Engineer: The target is a CobQ/CobB/MinD/ParA nucleotide binding domain-containing protein from Alphaproteobacteria.

Target sequence: MPAPPTIYIVCSDRGRNGKTLLARILVDHLLIAERDPFCFDLSAPEGALRAYFPGRTALIDMHEAKGREKLFDILLSRAGRDYVIDVPSAQLARFLEAAGEARLHEEAAARGFRLCVLFVVDRDPASLKTAVALEEMLQPDMLVPVVNRFVGTSLPEGVPGPVVMLDKIEGELRVIISHRRFSLRSFLLGDEQEVPARLRPQLKNVLHGVIDGLRNIEPAMSLQSLHGADL

Starting minibinder: ERFRLGGISWSEIAEAHKELYPNDELFLEVQEAVFDSVEEVREYLSDRGYSEDEIEEVEEAISPLQIILWARRR

Predicted complex (target, then binder):
């Protein structure tokens, strides 16, 4: 049996922490797995994620009622595909309010969707508190903390479930991969030639770290689904 | 005056921020002002010559604080 369709919510309490890179890696991971994801980029007018996936990303203005309607109309249309929602920190409260009004938890479950939050956690005192509050209000099937291996985090010891490790990419490598035509998928498949040989191991290590964490999400959500069904 | 960032007033946001970040002098500049929207906060700081980075720092704190305060109401 193929895995159920999943709505991925990629978010954080602060900007400039790798959230869009995480969303890019997730989309390419799903594409390699032949899942056919569709994306919503809530960073209007900027379009950070849309720049990399223009043919499969709707740019949403959460300040406009028409934008909010478009988001949930498509999301809950019974298409049965994976969705990736890239939520800027500044839009997170508006998104959460709109999701509550749409009854996202109940309506997604009724349509056979799983709901997975990927939350980039940092040292900021509000970071963990925001993640806990978001989990309580949105009631996802899973909230997956995303942490930088080389920077401290507010994440408590012994947190159960999958964790994704997302290392920061800086300097020359960041410039190379930020170009809108650069394909992380092509790099993962061995078809990319623009990254200098001296930088390829670093990029490979970062991407594999994220993908290893992402691979653990489906088994964990399947286990959560069995426990939820028993209740 | 009540502000409707998800039903949470600016004064509630400012008090929660002070609780979490008691030494943040930039946020102290705005905590006693009255705002009806995030756009007003940005305009207030811009008019006073704060850098884009400083303005973004304040703006980024608002949404998480709203979420935290919203959860406390439940």
């Amino acid at each position: 049996m193929p895995a159920p369709p999943t709505i991925y919510i990629v978010c954080s309490d602060r900007g400039r922490n790798g959230k869009t890179l995480l969303a890019r890696i997730l989309v390419d991971h799903l594409l390699i797995a032949e899942r056919d994801p569709f994306c919503f980029d809530l960073s209007a007018p900027e379009g950070a994620l849309r720049a990399y996936f223009p043919g499969r990303t709707a740019l949403i203005d959460m300040h406009e009622a028409k934008g909010r309607e478009k988001l949930f109309d498509i999301l809950l249309s019974r298409a049965g595909r994976d969705y990736v929602i890239d939520v800027p920190s500044a839009q997170l409260a508006r998104f959460l309010e709109a999701a509550g009004e749409a009854r996202l938890h109940e309506e997604a479950a009724a349509r056979g969707f799983r709901l997975c939050v990927l939350f980039v956690v940092d040292r900021d005192p509000a970071s963990l508190k925001t993640a806990v509050a978001l989990e309580e209000m949105l009631q996802p099937d899973m909230l997956v903390p995303v942490v930088n291996r080389f920077v401290g985090t507010s994440l408590p010891e012994g947190v159960p479930g999958p964790v994704v490790m997302l290392d920061k990419i800086e300097g020359e490598l960041r410039v190379i991969i930020s170009h809108r035509r650069f394909s992380l998928r092509s790099f993962l498949l061995g078809d990319e030639q623009e990254v200098p040989a001296r930088l390829r191991p670093q990029l490979k290590n970062v991407l594999h770290g994220v993908i290893d964490g992402l691979r653990n999400i489906e088994p964990a959500m399947s286990l959560q689904s069995l426990h939820g069904a028993d209740l | 005056e009540r502000f409707r960032l998800g039903g949470i007033s600016w004064s509630e946001i400012a008090e929660a921020h002070k609780e979490l970040y008691p030494n943040d002098e930039l946020f102290l500049e705005v905590q006693e002002a009255v705002f009806d929207s995030v756009e007003e906060v940005r305009e207030y700081l811009s008019d006073r010559g704060y850098s884009e980075d400083e303005i973004e720092e304040v703006e980024e704190a608002i949404s998480p604080l709203q979420i935290i305060l919203w959860a406390r109401r439940r």

Analyst: Every verdict on binding is a prediction drawn from a modeled interface, so neither structures nor outcomes are measured.

Engineer: What happens on changing the binder's leucine 20 to tyrosine, isoleucine 67 to glutamine and isoleucine 68 to tyrosine?

Analyst: The design ranks far lower, with no reliable placement. Originally, Leu20 touches target Lys129, Ile67 sits among target Leu92, Ala93, Leu96 and Ala133, and Ile68 meets target Ala126, Lys129 and Thr130. Polar glutamine may suit that greasy patch poorly, but its effect isn't isolated.

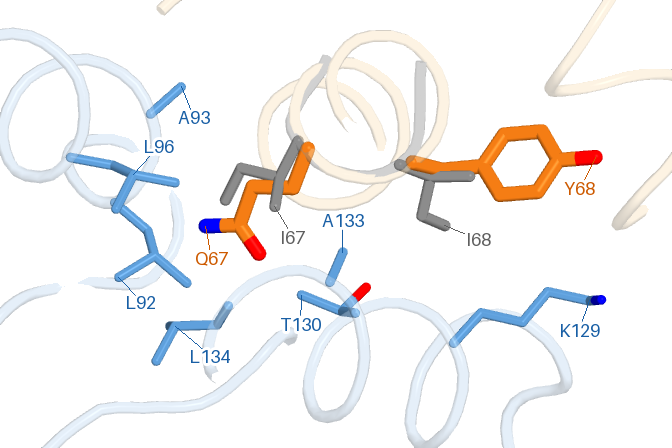
Isoleucine 67 to glutamine and isoleucine 68 to tyrosine on the earlier pose, with old side chains gray, new ones orange and target residues, including Leu96 and Thr130, blue. Throughout, dashed lines are the polar contacts of just the one model drawn; the text goes by what most predictions agree on, which may be fewer bonds.

Engineer: And isoleucine 68 to phenylalanine alone, in the binder's fourth helix?

Analyst: It comes out behind in the prediction. Its docking is uncertain; perhaps the ring is too bulky beside target Lys129 and Thr130.

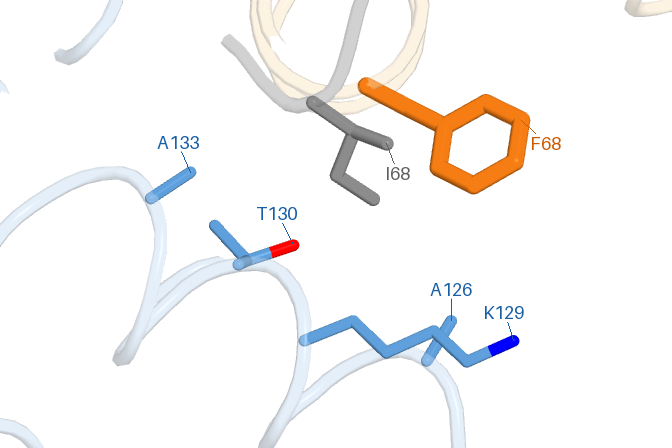
Isoleucine 68 to phenylalanine, near target Lys129 and Thr130.

Engineer: Isoleucine 68 to methionine?

Analyst: That is predicted to diminish binding sharply, leaving no dependable pose. Methionine is also hydrophobic, so isoleucine's compact, branched shape probably matters.

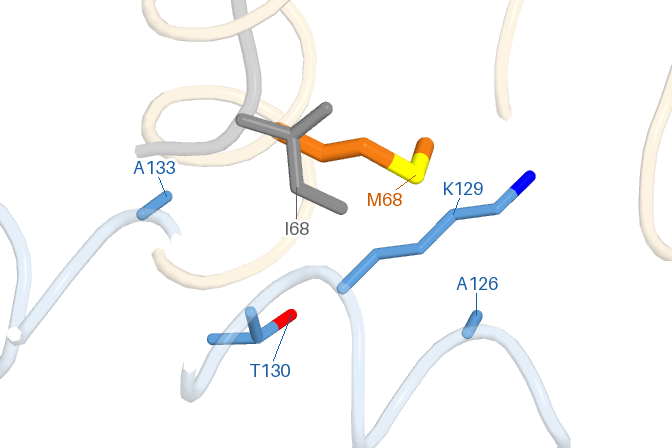
Isoleucine 68 to methionine, near target Ala126 and Thr130.

Engineer: What about histidine 17 to serine and leucine 28 to alanine, in the first and second helices?

Analyst: This ranks higher and becomes the incumbent. Neither position steadily touches the target, so any effect seems indirect. Binder Glu1 gains a salt bridge to target Arg94 and binder Leu5 reaches target Ala93, while some packing against target Thr130 and Ala133 disappears.

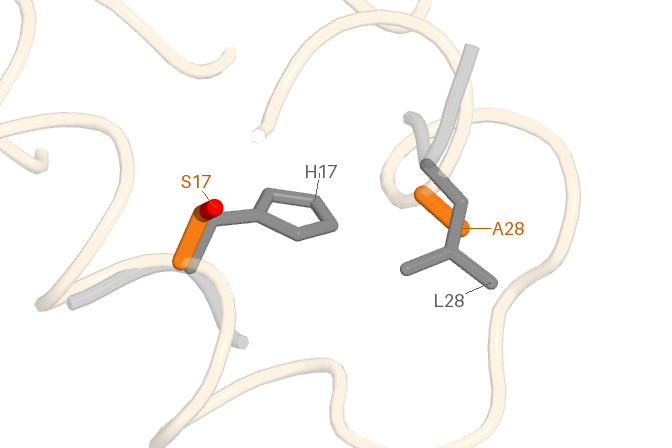
The binder's histidine 17 to serine and leucine 28 to alanine.

Engineer: In the fourth helix, aspartate 53 to asparagine, glutamate 60 to arginine and alanine 61 to glutamate?

Analyst: They are predicted to be strongly deleterious, and the pose is unresolved. In the incumbent, Asp53 pairs with target Arg16, and Glu60 hydrogen-bonds to the backbone of target Gly15. Losing those acids beside a positively charged loop plausibly hurts.

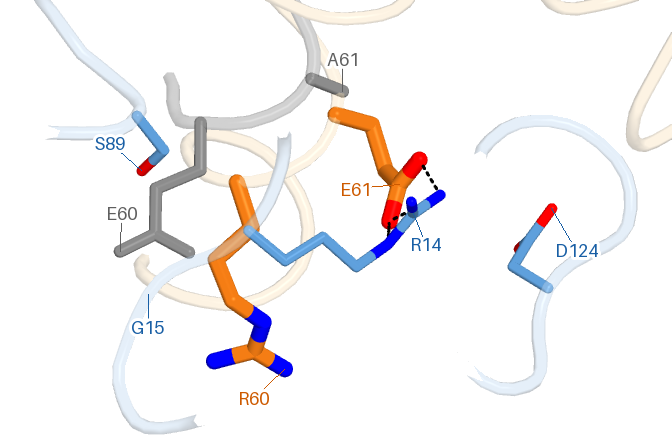
Glutamate 60 to arginine and alanine 61 to glutamate, near target Arg14 and Gly15.

Engineer: How does isoleucine 67 to phenylalanine fare?

Analyst: It ranks far lower, without a trustworthy placement. The patch of target Leu92, Ala93 and Leu96 that holds isoleucine may lack room for a rigid ring.

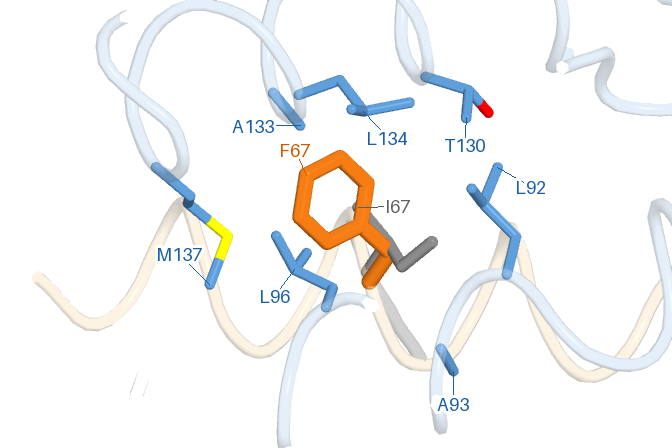
Isoleucine 67 to phenylalanine, overlaid on the earlier pose near target Leu92 and Leu96.

Engineer: Arginine 4 to threonine, tyrosine 21 to glycine and glutamine 66 to serine?

Analyst: The design falls far behind in the prediction, with uncertain docking. Binder Arg4 and Gln66 only graze the target, whereas the binder's loop residue Tyr21 hydrogen-bonds to target Asp124 and rests against Pro125. Its removal is the likeliest cause, though unproven.

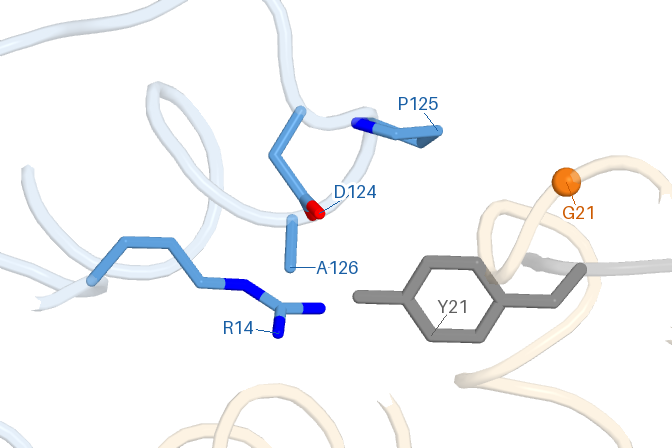
Tyrosine 21 to glycine, overlaid on the earlier pose near target Asp124 and Pro125.

Engineer: Serine 63 to phenylalanine, in the fourth helix?

Analyst: It ranks lower. Serine's hydrogen bond to the backbone of target Ala93 gives way to packing against target Ala90, apparently a poor trade.

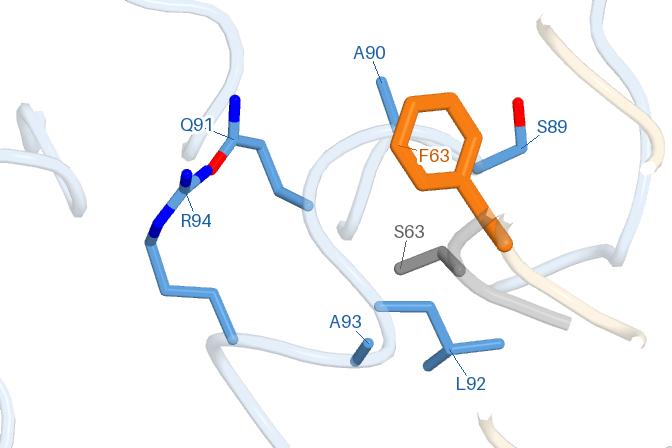
Serine 63 to phenylalanine, near target Ala90 and Ala93.

Engineer: And alanine 61 to serine?

Analyst: Predicted binding diminishes greatly, and no clear pose emerges. Binder Ala61 has no steady target partner, so contacts don't explain this.

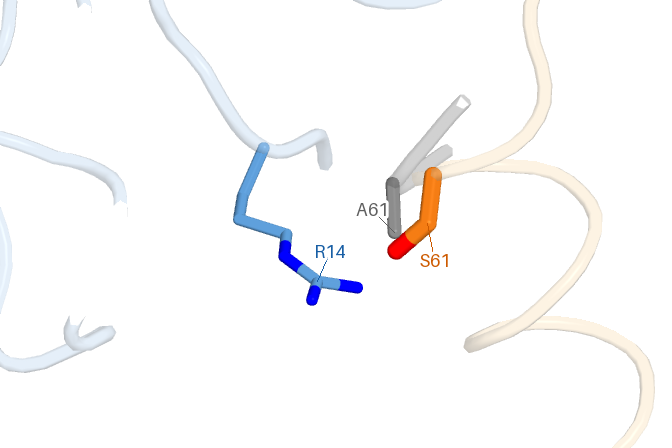
Alanine 61 to serine, overlaid on the earlier pose near target Arg14.

Engineer: Arginine 4 to asparagine with serine 63 to leucine?

Analyst: The pair ranks far lower and cannot be placed reliably. Like phenylalanine, leucine lacks the hydroxyl for bonding to target Ala93, which may contribute.

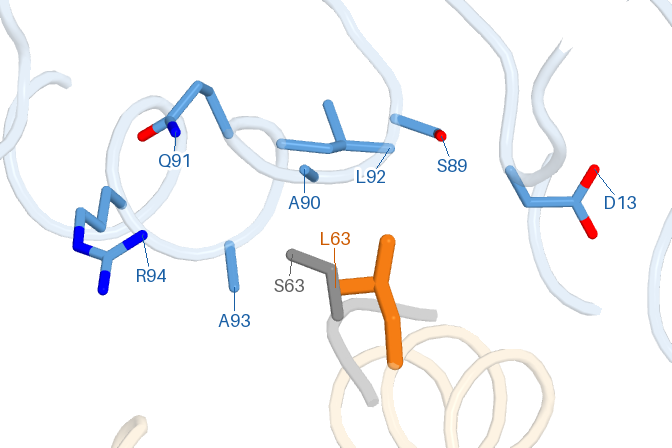
Serine 63 to leucine, near target Ser89 and Ala93.

Engineer: What does proline 64 to alanine do?

Analyst: It is predicted to boost binding greatly, giving a new incumbent. Proline touches target Asp13; alanine instead meets target Thr130. Binder Asp24 and Glu60 gain contacts with target Arg14, although those of binder Glu1 and Leu5 fade. Alanine restores a backbone hydrogen-bond donor, which may let the fourth helix sit better.

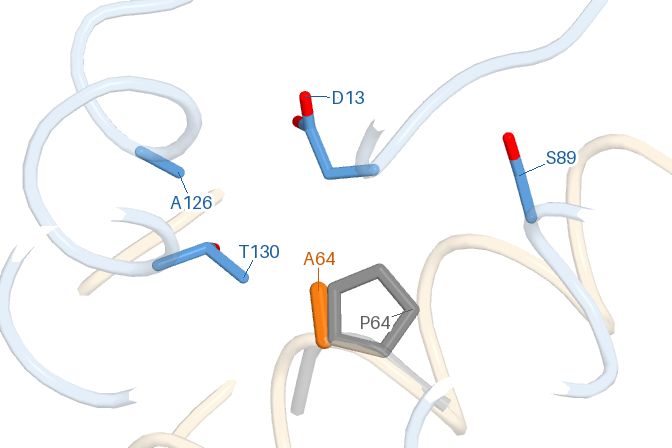
Proline 64 to alanine, near target Asp13 and Thr130.

Engineer: Aspartate 53 to tryptophan, isoleucine 68 to glutamate and tryptophan 70 to isoleucine?

Analyst: These are predicted to be highly deleterious, with no convincing pose. They remove the acid facing target Arg16, put charge at a packing position, and shrink the side chain covering target Leu96, Glu97 and Met137. Any could be responsible.

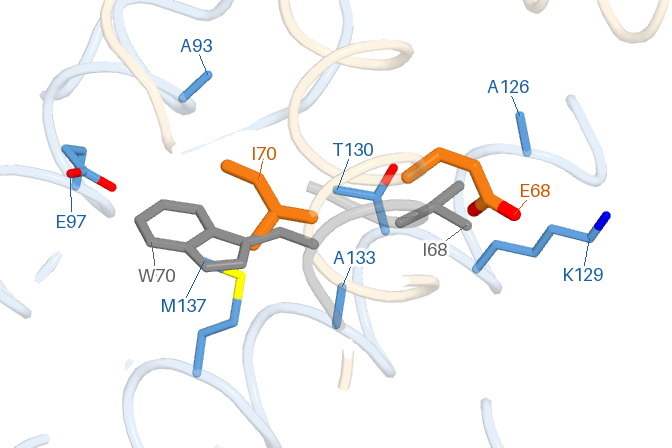
Tryptophan 70 to isoleucine and isoleucine 68 to glutamate, near target Met137 and Lys129.

Engineer: How about aspartate 53 to glutamine, tryptophan 70 to leucine and alanine 71 to leucine?

Analyst: That ranks far lower. Binder Gln53 touches target Arg16 without a salt bridge, and binder Leu70 keeps only target Met137. Binder Leu71 adds target Glu136 to alanine's partners, Ala133 and Met137, but may also crowd the interface.

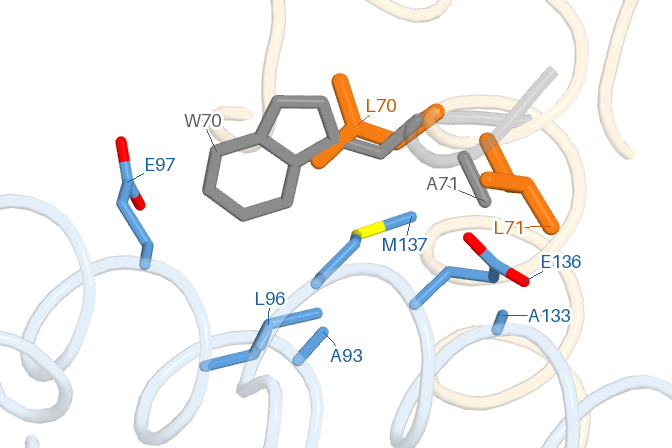
Alanine 71 to leucine and tryptophan 70 to leucine, near target Glu136 and Met137.

Engineer: Alanine 28 to lysine with alanine 61 to methionine?

Analyst: This is predicted to be neutral, so the incumbent stays. Binder Lys28 finds no steady partner. Binder Met61 lies against target Arg14, which alanine only brushes, but binder Glu57 loses its backbone hydrogen bond there, perhaps cancelling the gain.

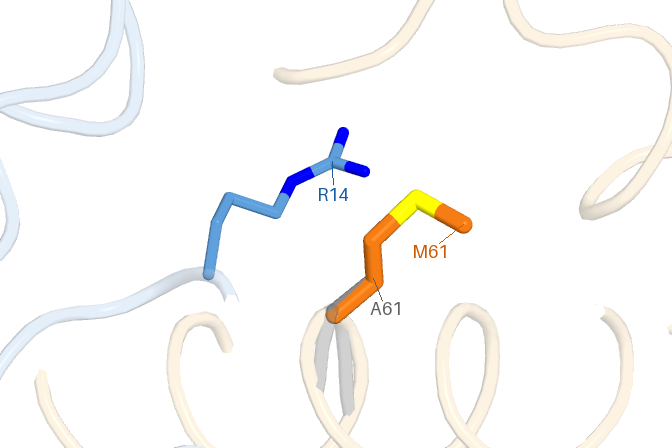
Alanine 61 to methionine, near target Arg14.

Engineer: Glutamate 57 to alanine and tryptophan 70 to phenylalanine?

Analyst: They come out far behind in the prediction. Binder Ala57 keeps the backbone bond to target Arg14, while binder Phe70 retains target Met137 but loses Leu96 and Glu97. As with leucine, this suggests that tryptophan's breadth matters.

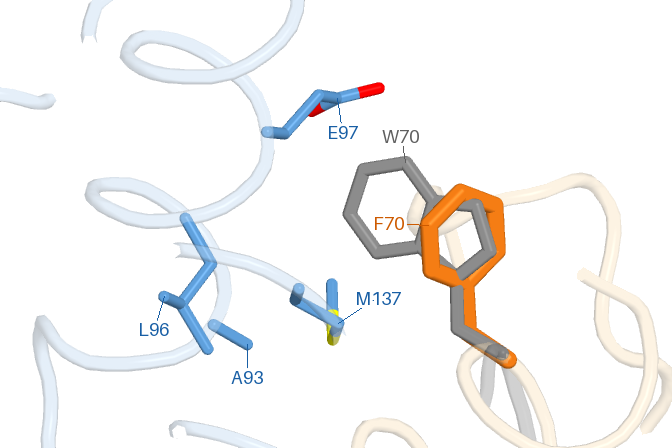
Tryptophan 70 to phenylalanine, near target Leu96, Glu97 and Met137.

Engineer: Arginine 4 to serine, leucine 5 to phenylalanine and alanine 61 to methionine?

Analyst: Together they are predicted to be beneficial, and all enter the incumbent. Their own contacts don't explain it: the binder's loop residues Ser4 and Phe5 lack steady partners, and its Met61 only skims target Arg14. Elsewhere, binder Ile67 gains target Leu134, while binder Asp24 and Glu57 release Arg14.

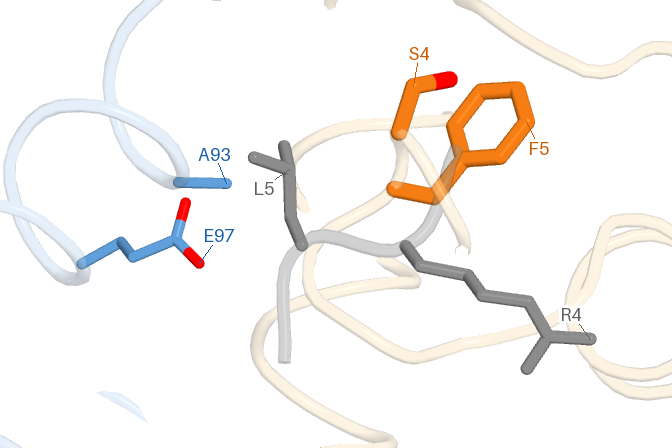
Leucine 5 to phenylalanine and arginine 4 to serine, with target Ala93 and Glu97.

Engineer: Isoleucine 8 to valine, leucine 20 to glutamate and alanine 64 to serine?

Analyst: The design ranks lower, although binder Glu20 forms a salt bridge with target Lys129 and binder Ser64 hydrogen-bonds to target Thr130. Binder position 8 stays unengaged, while its Ile68 and Ala71 lose target Thr130 and Met137 respectively. New polar bonds may not repay lost packing and the cost of shedding water.

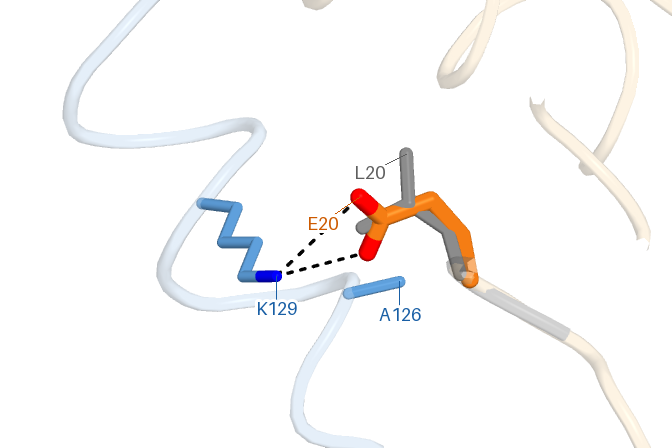
Leucine 20 to glutamate, near target Ala126 and Lys129.

Engineer: Glutamate 1 to methionine, phenylalanine 5 to leucine and alanine 71 to arginine?

Analyst: They are predicted to diminish binding severely, leaving the placement uncertain. The loop positions have no steady contacts to lose, so suspicion falls on long, charged arginine replacing alanine against target Ala133 and Met137.

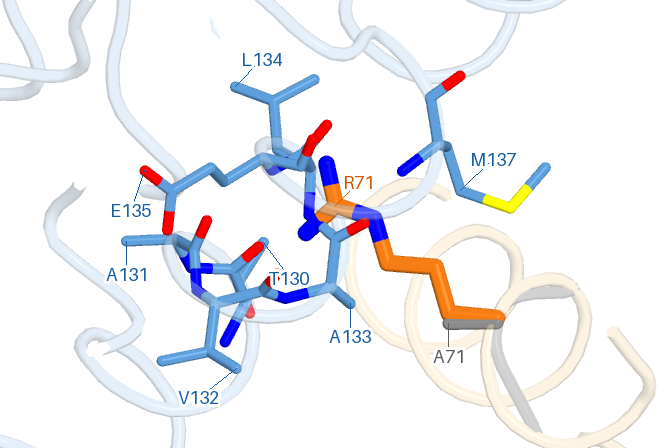
Alanine 71 to arginine, overlaid on the earlier pose near target Ala133 and Met137.

Engineer: Which design is best overall?

Analyst: The incumbent carrying Ser4, Phe5, Ser17, Ala28, Met61 and Ala64. It ranks far higher than the start, with a confidently predicted interface.

Final sequence: ERFSFGGISWSEIAEASKELYPNDELFAEVQEAVFDSVEEVREYLSDRGYSEDEIEEVEEMISALQIILWARRR

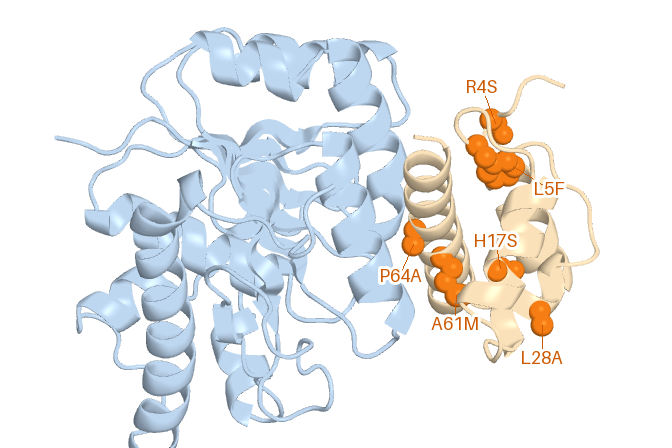
The final complex, with the target pale blue, the binder pale orange and side chains differing from the start as orange spheres.

Engineer: So what does this target want from a binder?

Analyst: The predictions favor a helix with closely fitted hydrophobic side chains: binder Ile67 against target Leu92, Leu96 and Leu134, Ile68 against target Lys129 and Thr130, and probably broad Trp70 spanning target Leu96 to Met137. They favor small residues alongside: binder Ser63 bonding to target Ala93, Ala71 by target Ala133, and especially alanine over proline at 64.

Around that core, the binder keeps acidic Asp53 and Glu60 at the target's Arg14 to Arg16 loop, Leu20 on target Lys129 and Tyr21 on target Asp124. Support for these, as for positions 70 and 71, comes only from combined edits. The predictions discourage rings at 67 or 68, methionine at 68, bulk at 63 or 71, smaller residues at 70, serine at 61, and trading packing for polar bonds.